The target was an ABM domain-containing protein from Actinomycetes, possibly one domain of a longer chain, and the binder was a 115-residue nanobody. The site spanned a helical surface and the strand beside it. All structures, and all gains, losses and unchanged outcomes, were computed rather than measured.

Target sequence: MDSHVLVIADVSCSPENAGEFGQVLHEFAAACRAEPGCLSYEVFRSEESPERYVSIERYADAAAFAAHRESGHFREIGLARLMPLTTARDVQMYDPPREVPPAGR

Starting nanobody sequence: QVQLQESGGGLVQPGGSLRLSCAASGSIGDRVLVGWYRQPPGKQREWVATIKNKKKPVYADSVKGRFAISRDNAKNTVYLQMNDLKPEDTAVYYCNAFFPFIPSWGQGTQVTVSS

Predicted structure:
């Protein structure tokens, strides 16, 4: 449980491509959720900047994340269809966050 | 932060060859995927090829058998060897990477295939 990988992908596209990017991203997310090692994949769109999407992704461990990057949908959707529509990307990977204990408890 | 720089474009006749270079500012790790993309005139950017260290490269159908992507870790460089070039290969060519993540596209290198 505590070995899972958290990925936060902050990705922008041009405003004219935002609808298409969103549609392809939802298709990608659905394929990712079908991976045995993908614990969750949630997609968010910025209200302030509608051309900006954030995905919050959790994989069971480093091997699960490696399998994600080796998958057919990562190549066919991520690399071949999403990447060409992007203008900027900031993707960060984290160890699981630690809970902050309640004060004085 | 690793930066990437494209070079090697030029004007070539149909059937000719060019080798493009994608030079990294530092070491490219084993987990890094480096890809070539291109933007033909008046068209959307499209994927061409991708390589991960010590793995079989993958290619778009339109370039299979004509293009070869390779990686030289000692020079921190990824190459795209383009053979049997056709007019429809005319585009600005870009390289980019996954993990570590390159935030934006570079300037690219122009390839023009003209009789």
């Amino acid at each position: 449980m505590d070995s899972h990988v958290l990925v936060i992908a902050d990705v922008s596209c041009s405003p004219e491509n935002a609808g298409e990017f969103g549609q392809v991203l939802h298709e990608f997310a659905a394929a990712c959720r079908a991976e045995p090692g993908c614990l969750s994949y949630e997609v968010f769109r910025s209200e302030e900047s509608p051309e900006r999407y954030v995905s919050i992704e959790r994989y069971a461990d480093a091997a699960a994340f490696a399998a994600h990057r080796e998958s057919g949908h990562f190549r066919e959707i991520g690399l071949a269809r999403l990447m060409p529509l992007t203008t900027a990307r900031d993707v960060q990977m984290y160890d699981p966050p630690r809970e902050v204990p309640p004060a004085g408890r | 932060q690793v930066q990437l720089q494209e070079s090697g474009g030029g004007l070539v006749q149909p059937g000719g060859s060019l080798r493009l270079s994608c030079a990294a500012s530092g070491s490219i790790g084993d987990r890094v995927l480096v890809g070539w993309y291109r933007q033909p005139p008046g068209k959307q950017r499209e994927w061409v090829a991708t390589i991960k260290n010590k793995k079989k490269p993958v290619y778009a159908d339109s370039v299979k058998g004509r293009f070869a992507i390779s990686r030289d870790n000692a020079k921190n460089t990824v190459y795209l060897q383009m053979n049997d070039l056709k007019p429809e290969d005319t585009a600005v060519y870009y390289c980019n990477a996954f993990f570590p993540f390159i935030p934006s596209w570079g300037q690219g290198t122009q390839v023009t295939v003209s009789s």

Residues are numbered sequentially along each chain, without an antibody numbering scheme. The target's helices presented hydrophobic Phe74, Leu79 and Met83 alongside charged Arg69, Glu70 and Arg75, while its strand carried Arg89, Val91 and Met93. The nanobody met this surface with all three CDR loops and several framework residues. The starting design was the initial running best, and every replacement was made in the binder.

With Phe99→Leu/Phe101→Asn in CDR3, the binder was predicted to grip the target about as well as before. Phe99 had rested against target Phe65, Val91 and Met93, whereas leucine only grazed Arg89. Asn101 exchanged a marginal contact with Arg89 for a hydrogen bond to target Gln92, and binder Arg31 lost its backbone hydrogen bond to Arg69. Gains and losses may have balanced, and the running best was unchanged.

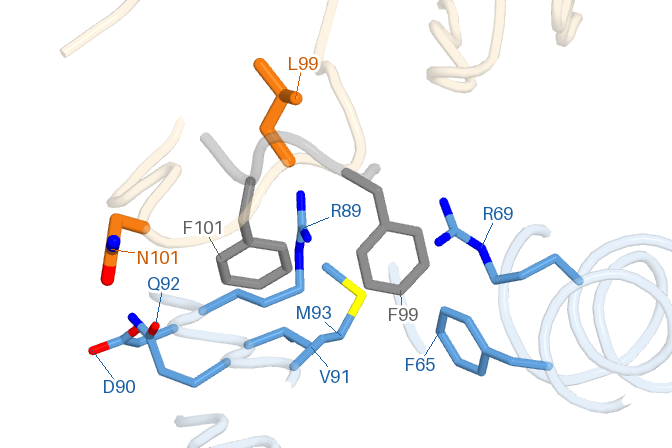
Phe99→Leu/Phe101→Asn near target Phe65, Val91, Gln92 and Met93, with old side chains gray, new ones orange and target residues blue. Here and below, any dashes link polar atoms that lie close in one sampled model; the text follows the consensus of the predictions, so the two can differ.

When Ile102→Trp/Pro103→Glu was made, predicted recognition deteriorated sharply. Ile102 had only brushed target Arg89, but Pro103 had formed a backbone-to-backbone hydrogen bond with it. The mutant could not be placed reliably, so any role for the added bulk or charge remained conjecture.

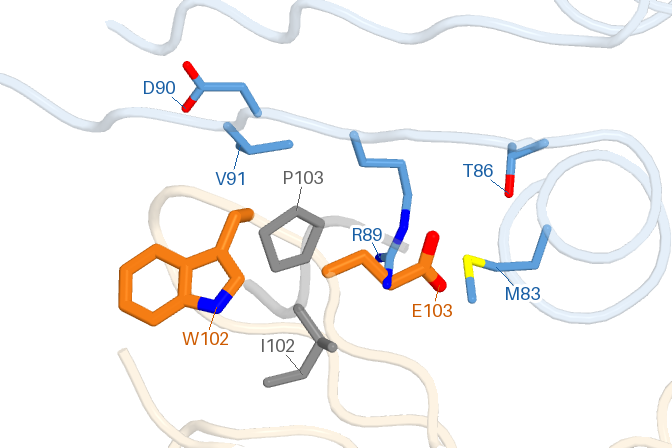
Ile102→Trp/Pro103→Glu, laid onto the earlier pose, near target Arg89 and Val91.

The computed effect of Asn96→Gly/Phe98→Arg/Ser104→Asn was strongly unfavorable. Asn96 had touched target Met83 and hydrogen-bonded to Arg89, Phe98 had lain against Phe74, Leu79, Met83 and Arg89, and Ser104 had skimmed Thr87. No dependable pose emerged, but a positive charge would plausibly be unwelcome among hydrophobic residues and another arginine.

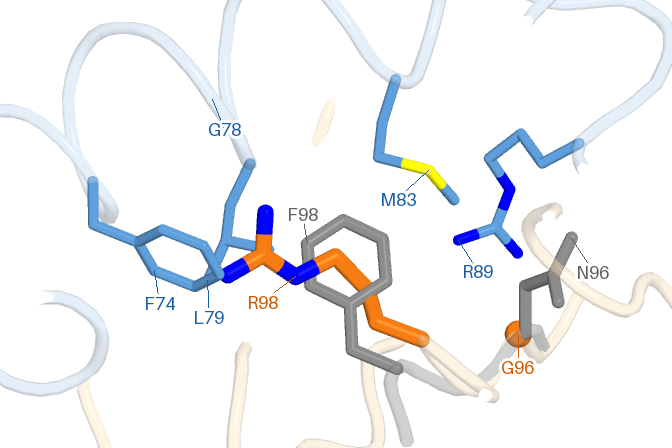
Asn96→Gly and Phe98→Arg, laid onto the earlier pose, near target Phe74, Leu79, Met83 and Arg89.

Once Lys52→Asn/Asn96→Glu was made, the modelled grip was far looser than that of the running best. Lys52 in CDR2 had formed a salt bridge with target Glu70, although it also lay near the like-charged Arg69. Asparagine could not preserve that bridge, and Glu96 would bring a charge beside Met83. With the pose unresolved, neither explanation could be confirmed.

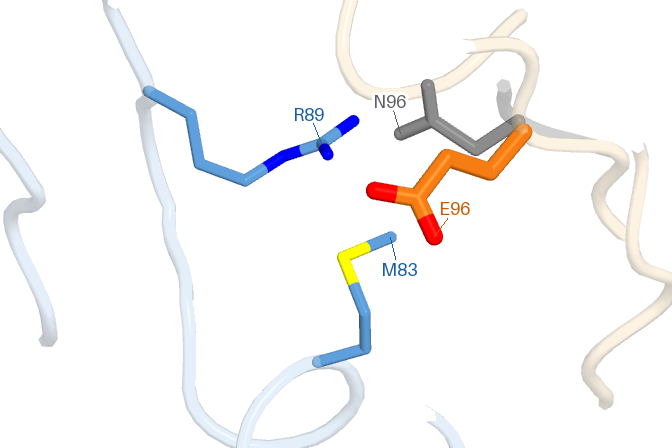
Asn96→Glu, laid onto the earlier pose, near target Met83 and Arg89.

Introducing Asn96→Tyr/Phe98→Leu/Pro103→Ala greatly lowered predicted affinity. All three original residues had contacted target Arg89, and the first two also Met83. Disturbing them together may have unseated CDR3, though the new contacts could not be established.

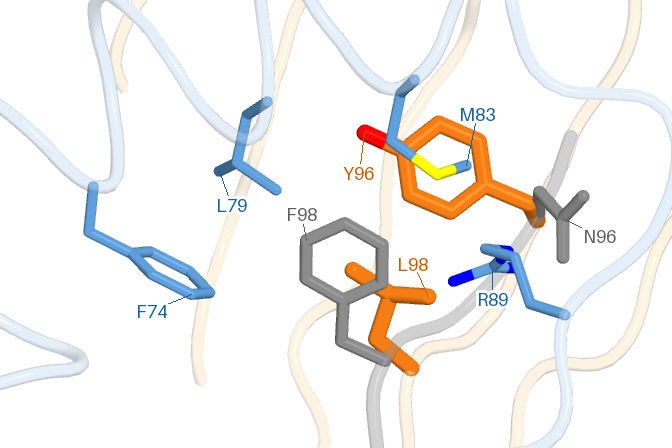
Asn96→Tyr and Phe98→Leu, laid onto the earlier pose, near target Phe74, Met83 and Arg89.

It appeared that Phe98→Arg/Phe99→Leu left computed affinity much lower, again without a credible pose. The lost rings had reached both the helical patch and the strand. Because Leu99 had been tolerated alongside Asn101, Arg98 was the likelier cause.

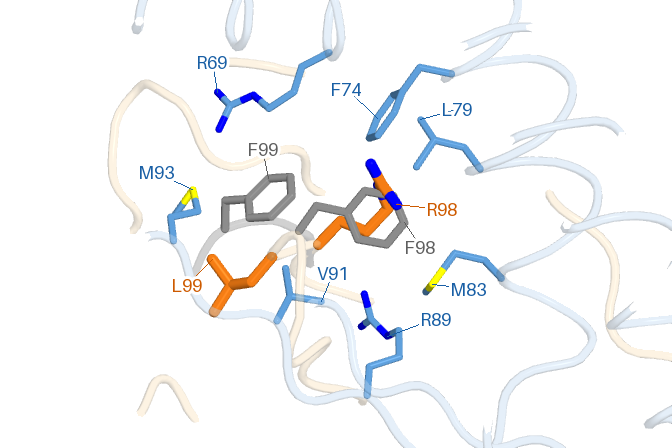
Phe98→Arg/Phe99→Leu, laid onto the earlier pose, near target Phe74, Leu79, Arg89 and Met93.

With Ala97→Gln/Pro103→Ser, the binder was expected to hold the target less well. Both original residues had used their backbones to hydrogen-bond with target Arg89. Such bonds can survive a change of side chain, so the contacts did not explain the decline, and the mutant's placement was uncertain.

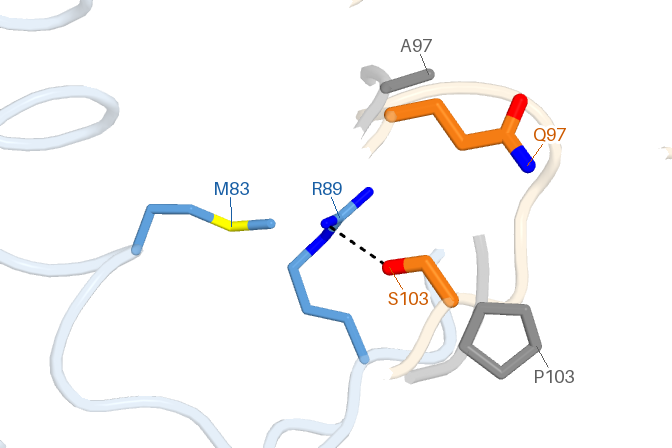
Ala97→Gln/Pro103→Ser near target Met83 and Arg89.

When Val58→Ile/Phe98→Tyr/Ser104→Ala was made, modelled recognition weakened. Val58 in CDR2 had leaned against target Arg75. The replacements were conservative, although Tyr98 would bring a hydroxyl toward the hydrophobic patch. No trustworthy pose was available to test that idea.

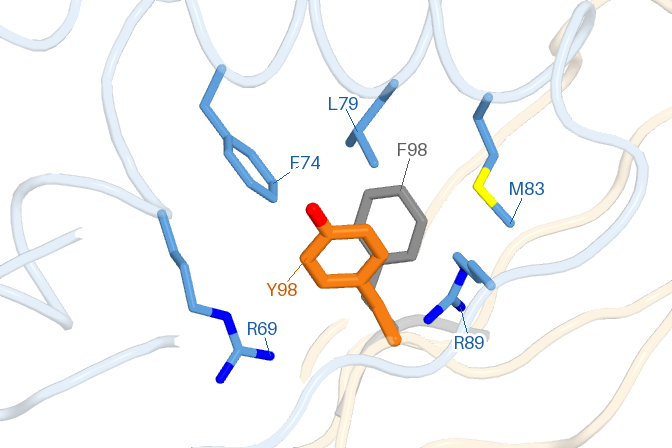
Phe98→Tyr near target Phe74, Leu79, Met83 and Arg89.

The predicted effect of Phe98→Leu/Ser104→Leu was highly unfavorable. Leu98 remained hydrophobic but may have fitted the patch poorly, while Leu104 added bulk where serine had scarcely reached target Thr87. This mutant also lacked a settled pose.

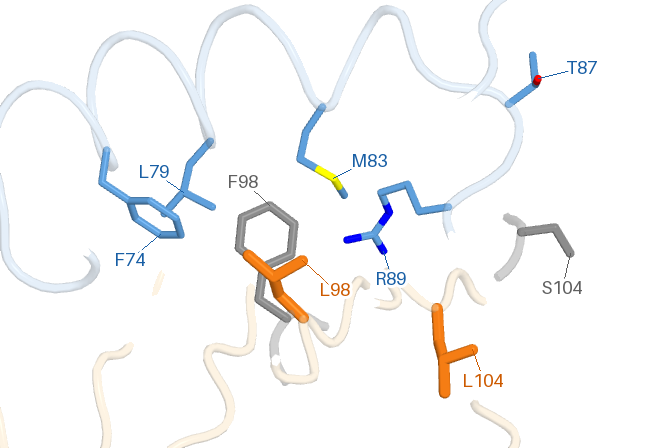
Phe98→Leu/Ser104→Leu, laid onto the earlier pose, near target Phe74, Leu79, Met83 and Thr87.

Once Thr50→Arg/Phe99→Pro/Phe101→Tyr was made, the expected grip was much looser. Thr50 in CDR2 had touched target Leu79, an unpromising neighbor for a long charged side chain. Proline removed the ring that had reached Val91 and Met93 and may have constrained the loop. The new arrangement was undetermined, and the starting design remained the running best.

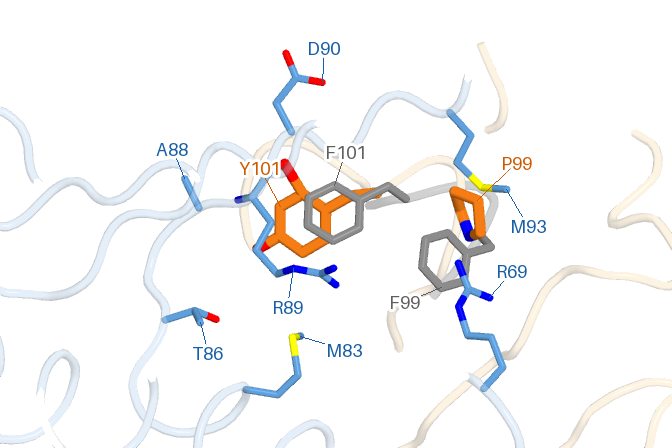
Phe99→Pro/Phe101→Tyr near target Arg69, Arg89 and Met93.

Introducing Leu33→Tyr/Val58→Asp greatly raised predicted affinity. Leu33 in CDR1 had touched only target Phe74, whereas tyrosine covered Phe74, Arg75 and Leu79 and hydrogen-bonded to the backbone of Arg69. Asp58 turned a nonpolar contact with Arg75 into a salt bridge, and binder Lys55 gained another with Glu70. Binder Arg31, Thr50 and Ala97 lost their contacts with Arg69, Leu79 and Arg89, respectively. Wider coverage and matched charges presumably outweighed those losses, although the two replacements were not tested separately. Both were carried forward in the new running best.

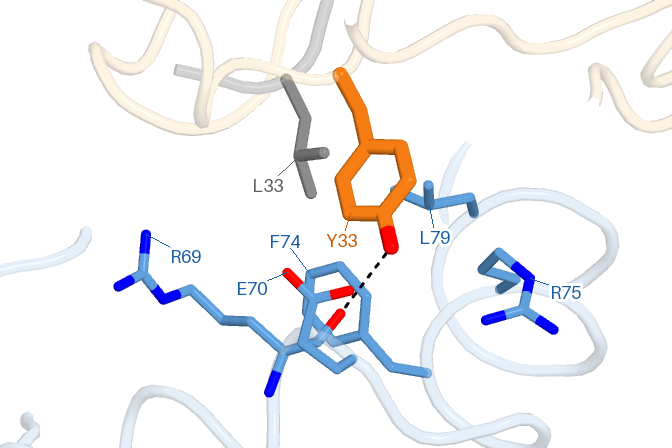
Leu33→Tyr near target Arg69, Phe74, Arg75 and Leu79.

It appeared that Tyr33→Leu/Lys55→Ser/Phe101→Ile left modelled affinity far below that of the new running best. Leu33 again reached only target Phe74, and Ser55 made no lasting contact in place of the bridge to Glu70. Ile101 kept the contact Phe101 now made with Val91 and added Arg89. The losses on the helical side were therefore the likelier cause, and retaining Asp58 did not offset them.

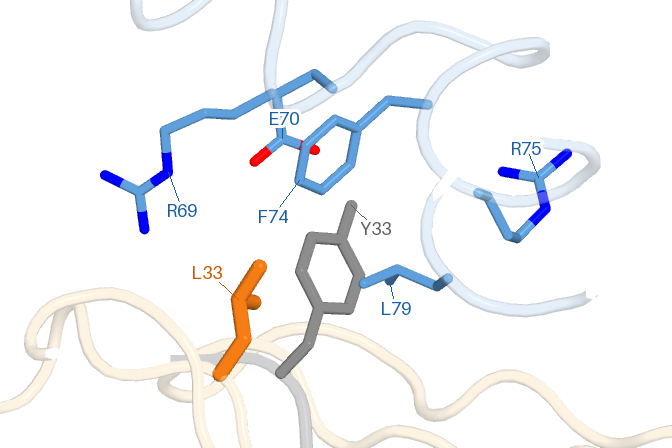
Tyr33→Leu near target Arg69, Phe74, Arg75 and Leu79.

With Arg31→Tyr/Tyr33→Thr/Phe99→Pro, the binder was predicted to grip far worse. Tyr31 in CDR1 removed a like-charge pairing with target Arg69 and formed a backbone hydrogen bond to it. However, Thr33 merely grazed Leu79, and Pro99 kept Phe99's contact with Arg69 while losing Met93. The result was consistent with a need for tyrosine's reach at position 33.

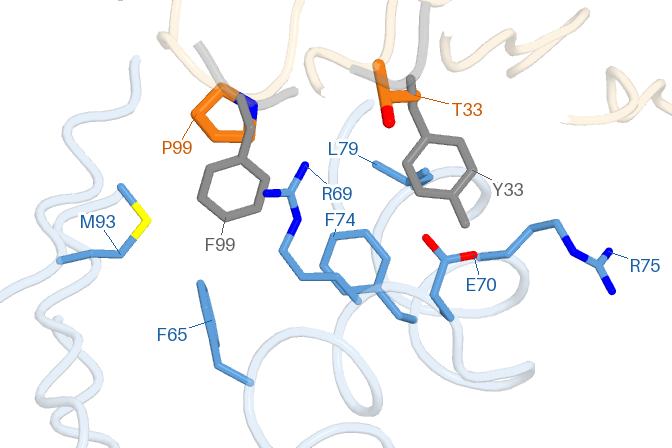
Tyr33→Thr/Phe99→Pro near target Arg69, Phe74, Leu79 and Met93.

When Asp58→Tyr/Phe101→Tyr/Pro103→Gln was made, computed recognition deteriorated markedly. Tyr58 lay against target Arg75 without a salt bridge. Tyr101 paired its backbone with Val91 and touched Met93, while Gln103 traded the backbone bond to Arg89 for side-chain contact with Met83 and Arg89. Framework Trp105 also lost its hydrogen bond to the backbone of Thr86. The new contacts apparently did not repay the lost polar ones.

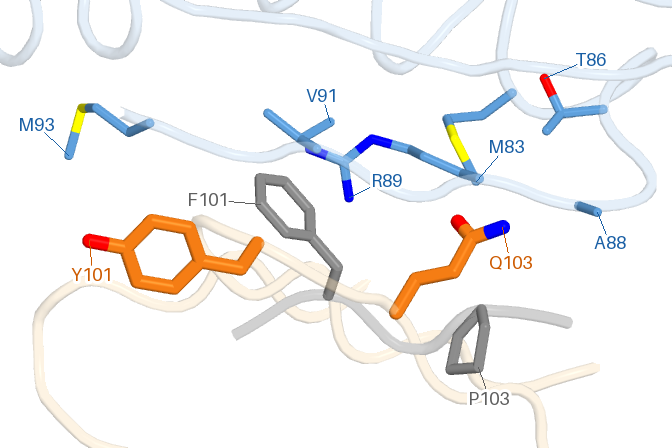
Phe101→Tyr/Pro103→Gln near target Met83, Arg89, Val91 and Met93.

The modelled effect of Phe98→Val/Pro100→Val was strongly unfavorable. Val98 touched target Met83 instead of Phe74 and Leu79, and Val100, like the proline, found no steady partner. Binder Tyr33 shifted from Arg75 and Leu79 toward Arg69, although Thr50 regained Leu79. The hydrophobic patch was probably less well covered, and the Tyr33/Asp58 design remained the running best.

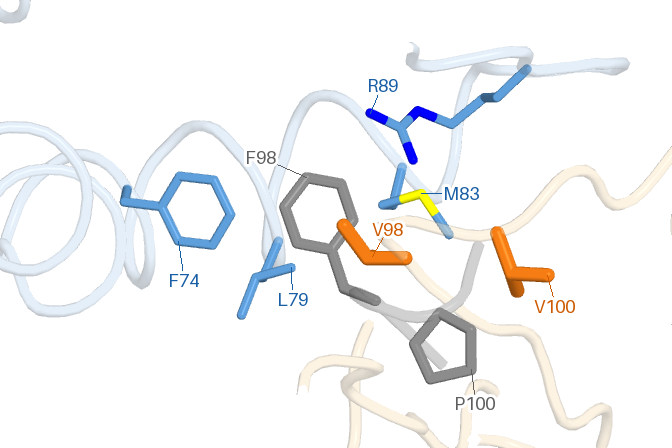
Phe98→Val/Pro100→Val near target Phe74, Leu79 and Met83.

Once Phe98→Val/Pro100→Val/Pro103→Met was made, the binder was predicted to grip more tightly than the running best. Met103 gave up proline's backbone bond but lay along target Thr86, Thr87, Ala88 and Arg89. Val98 now touched Leu79 and Met83 and formed a backbone hydrogen bond to Arg69, which Val100 also reached. Framework Gln44 and Arg45 gained contacts with Leu85 and the backbone of Pro84, and binder Arg31 recovered its bond to Arg69. Only Met103 distinguished this mutant from the preceding one, so it accounted for the reversal, perhaps by letting CDR3 settle differently. It was not tested without the valines, and all three replacements were kept.

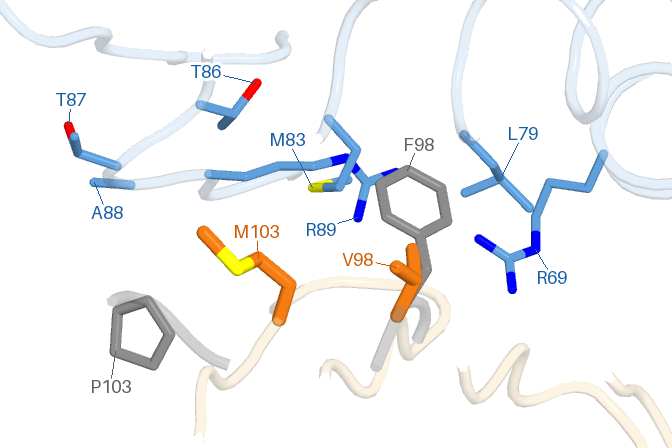
Phe98→Val and Pro103→Met, with the old binder laid onto the new pose, near target Arg69, Met83, Thr87 and Arg89.

This mutant was the overall best, with a confidently modelled interface and much stronger predicted binding than the start. It carried Leu33→Tyr/Val58→Asp/Phe98→Val/Pro100→Val/Pro103→Met.

Final nanobody sequence: QVQLQESGGGLVQPGGSLRLSCAASGSIGDRVYVGWYRQPPGKQREWVATIKNKKKPDYADSVKGRFAISRDNAKNTVYLQMNDLKPEDTAVYYCNAVFVFIMSWGQGTQVTVSS

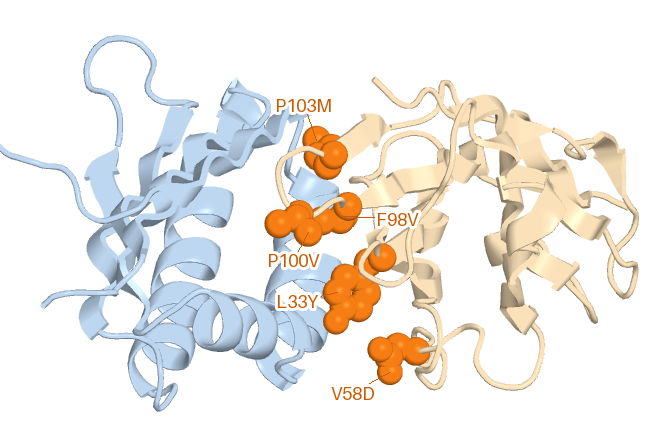
The final complex, with the target pale blue, the binder pale orange and side chains that differ from the start as orange spheres.

Overall, the predictions favored a binder that covered the hydrophobic helical patch, matched the charges around it and followed the adjacent strand. Binder position 33 was best served by tyrosine, spanning target Phe74, Arg75 and Leu79. Aspartate at 58 complemented Arg75, and lysines at 52 and 55 complemented Glu70. In CDR3, the favored combination was Val98 on Leu79 and Met83, Val100 against Arg69, Phe101 on Val91 and Met93, and a long, flexible Met103 along the strand. Framework Tyr37, Arg45, Trp47 and Trp105, never varied, supported the interface from Leu79 to Thr86.

The predictions disfavored mutants that shrank Tyr33, removed those salt bridges, replaced Asn96, or placed arginine at 98 or proline at 99, although each change was tested only alongside others. They also disfavored the two valines without Met103, suggesting that neighboring CDR3 residues should be chosen together.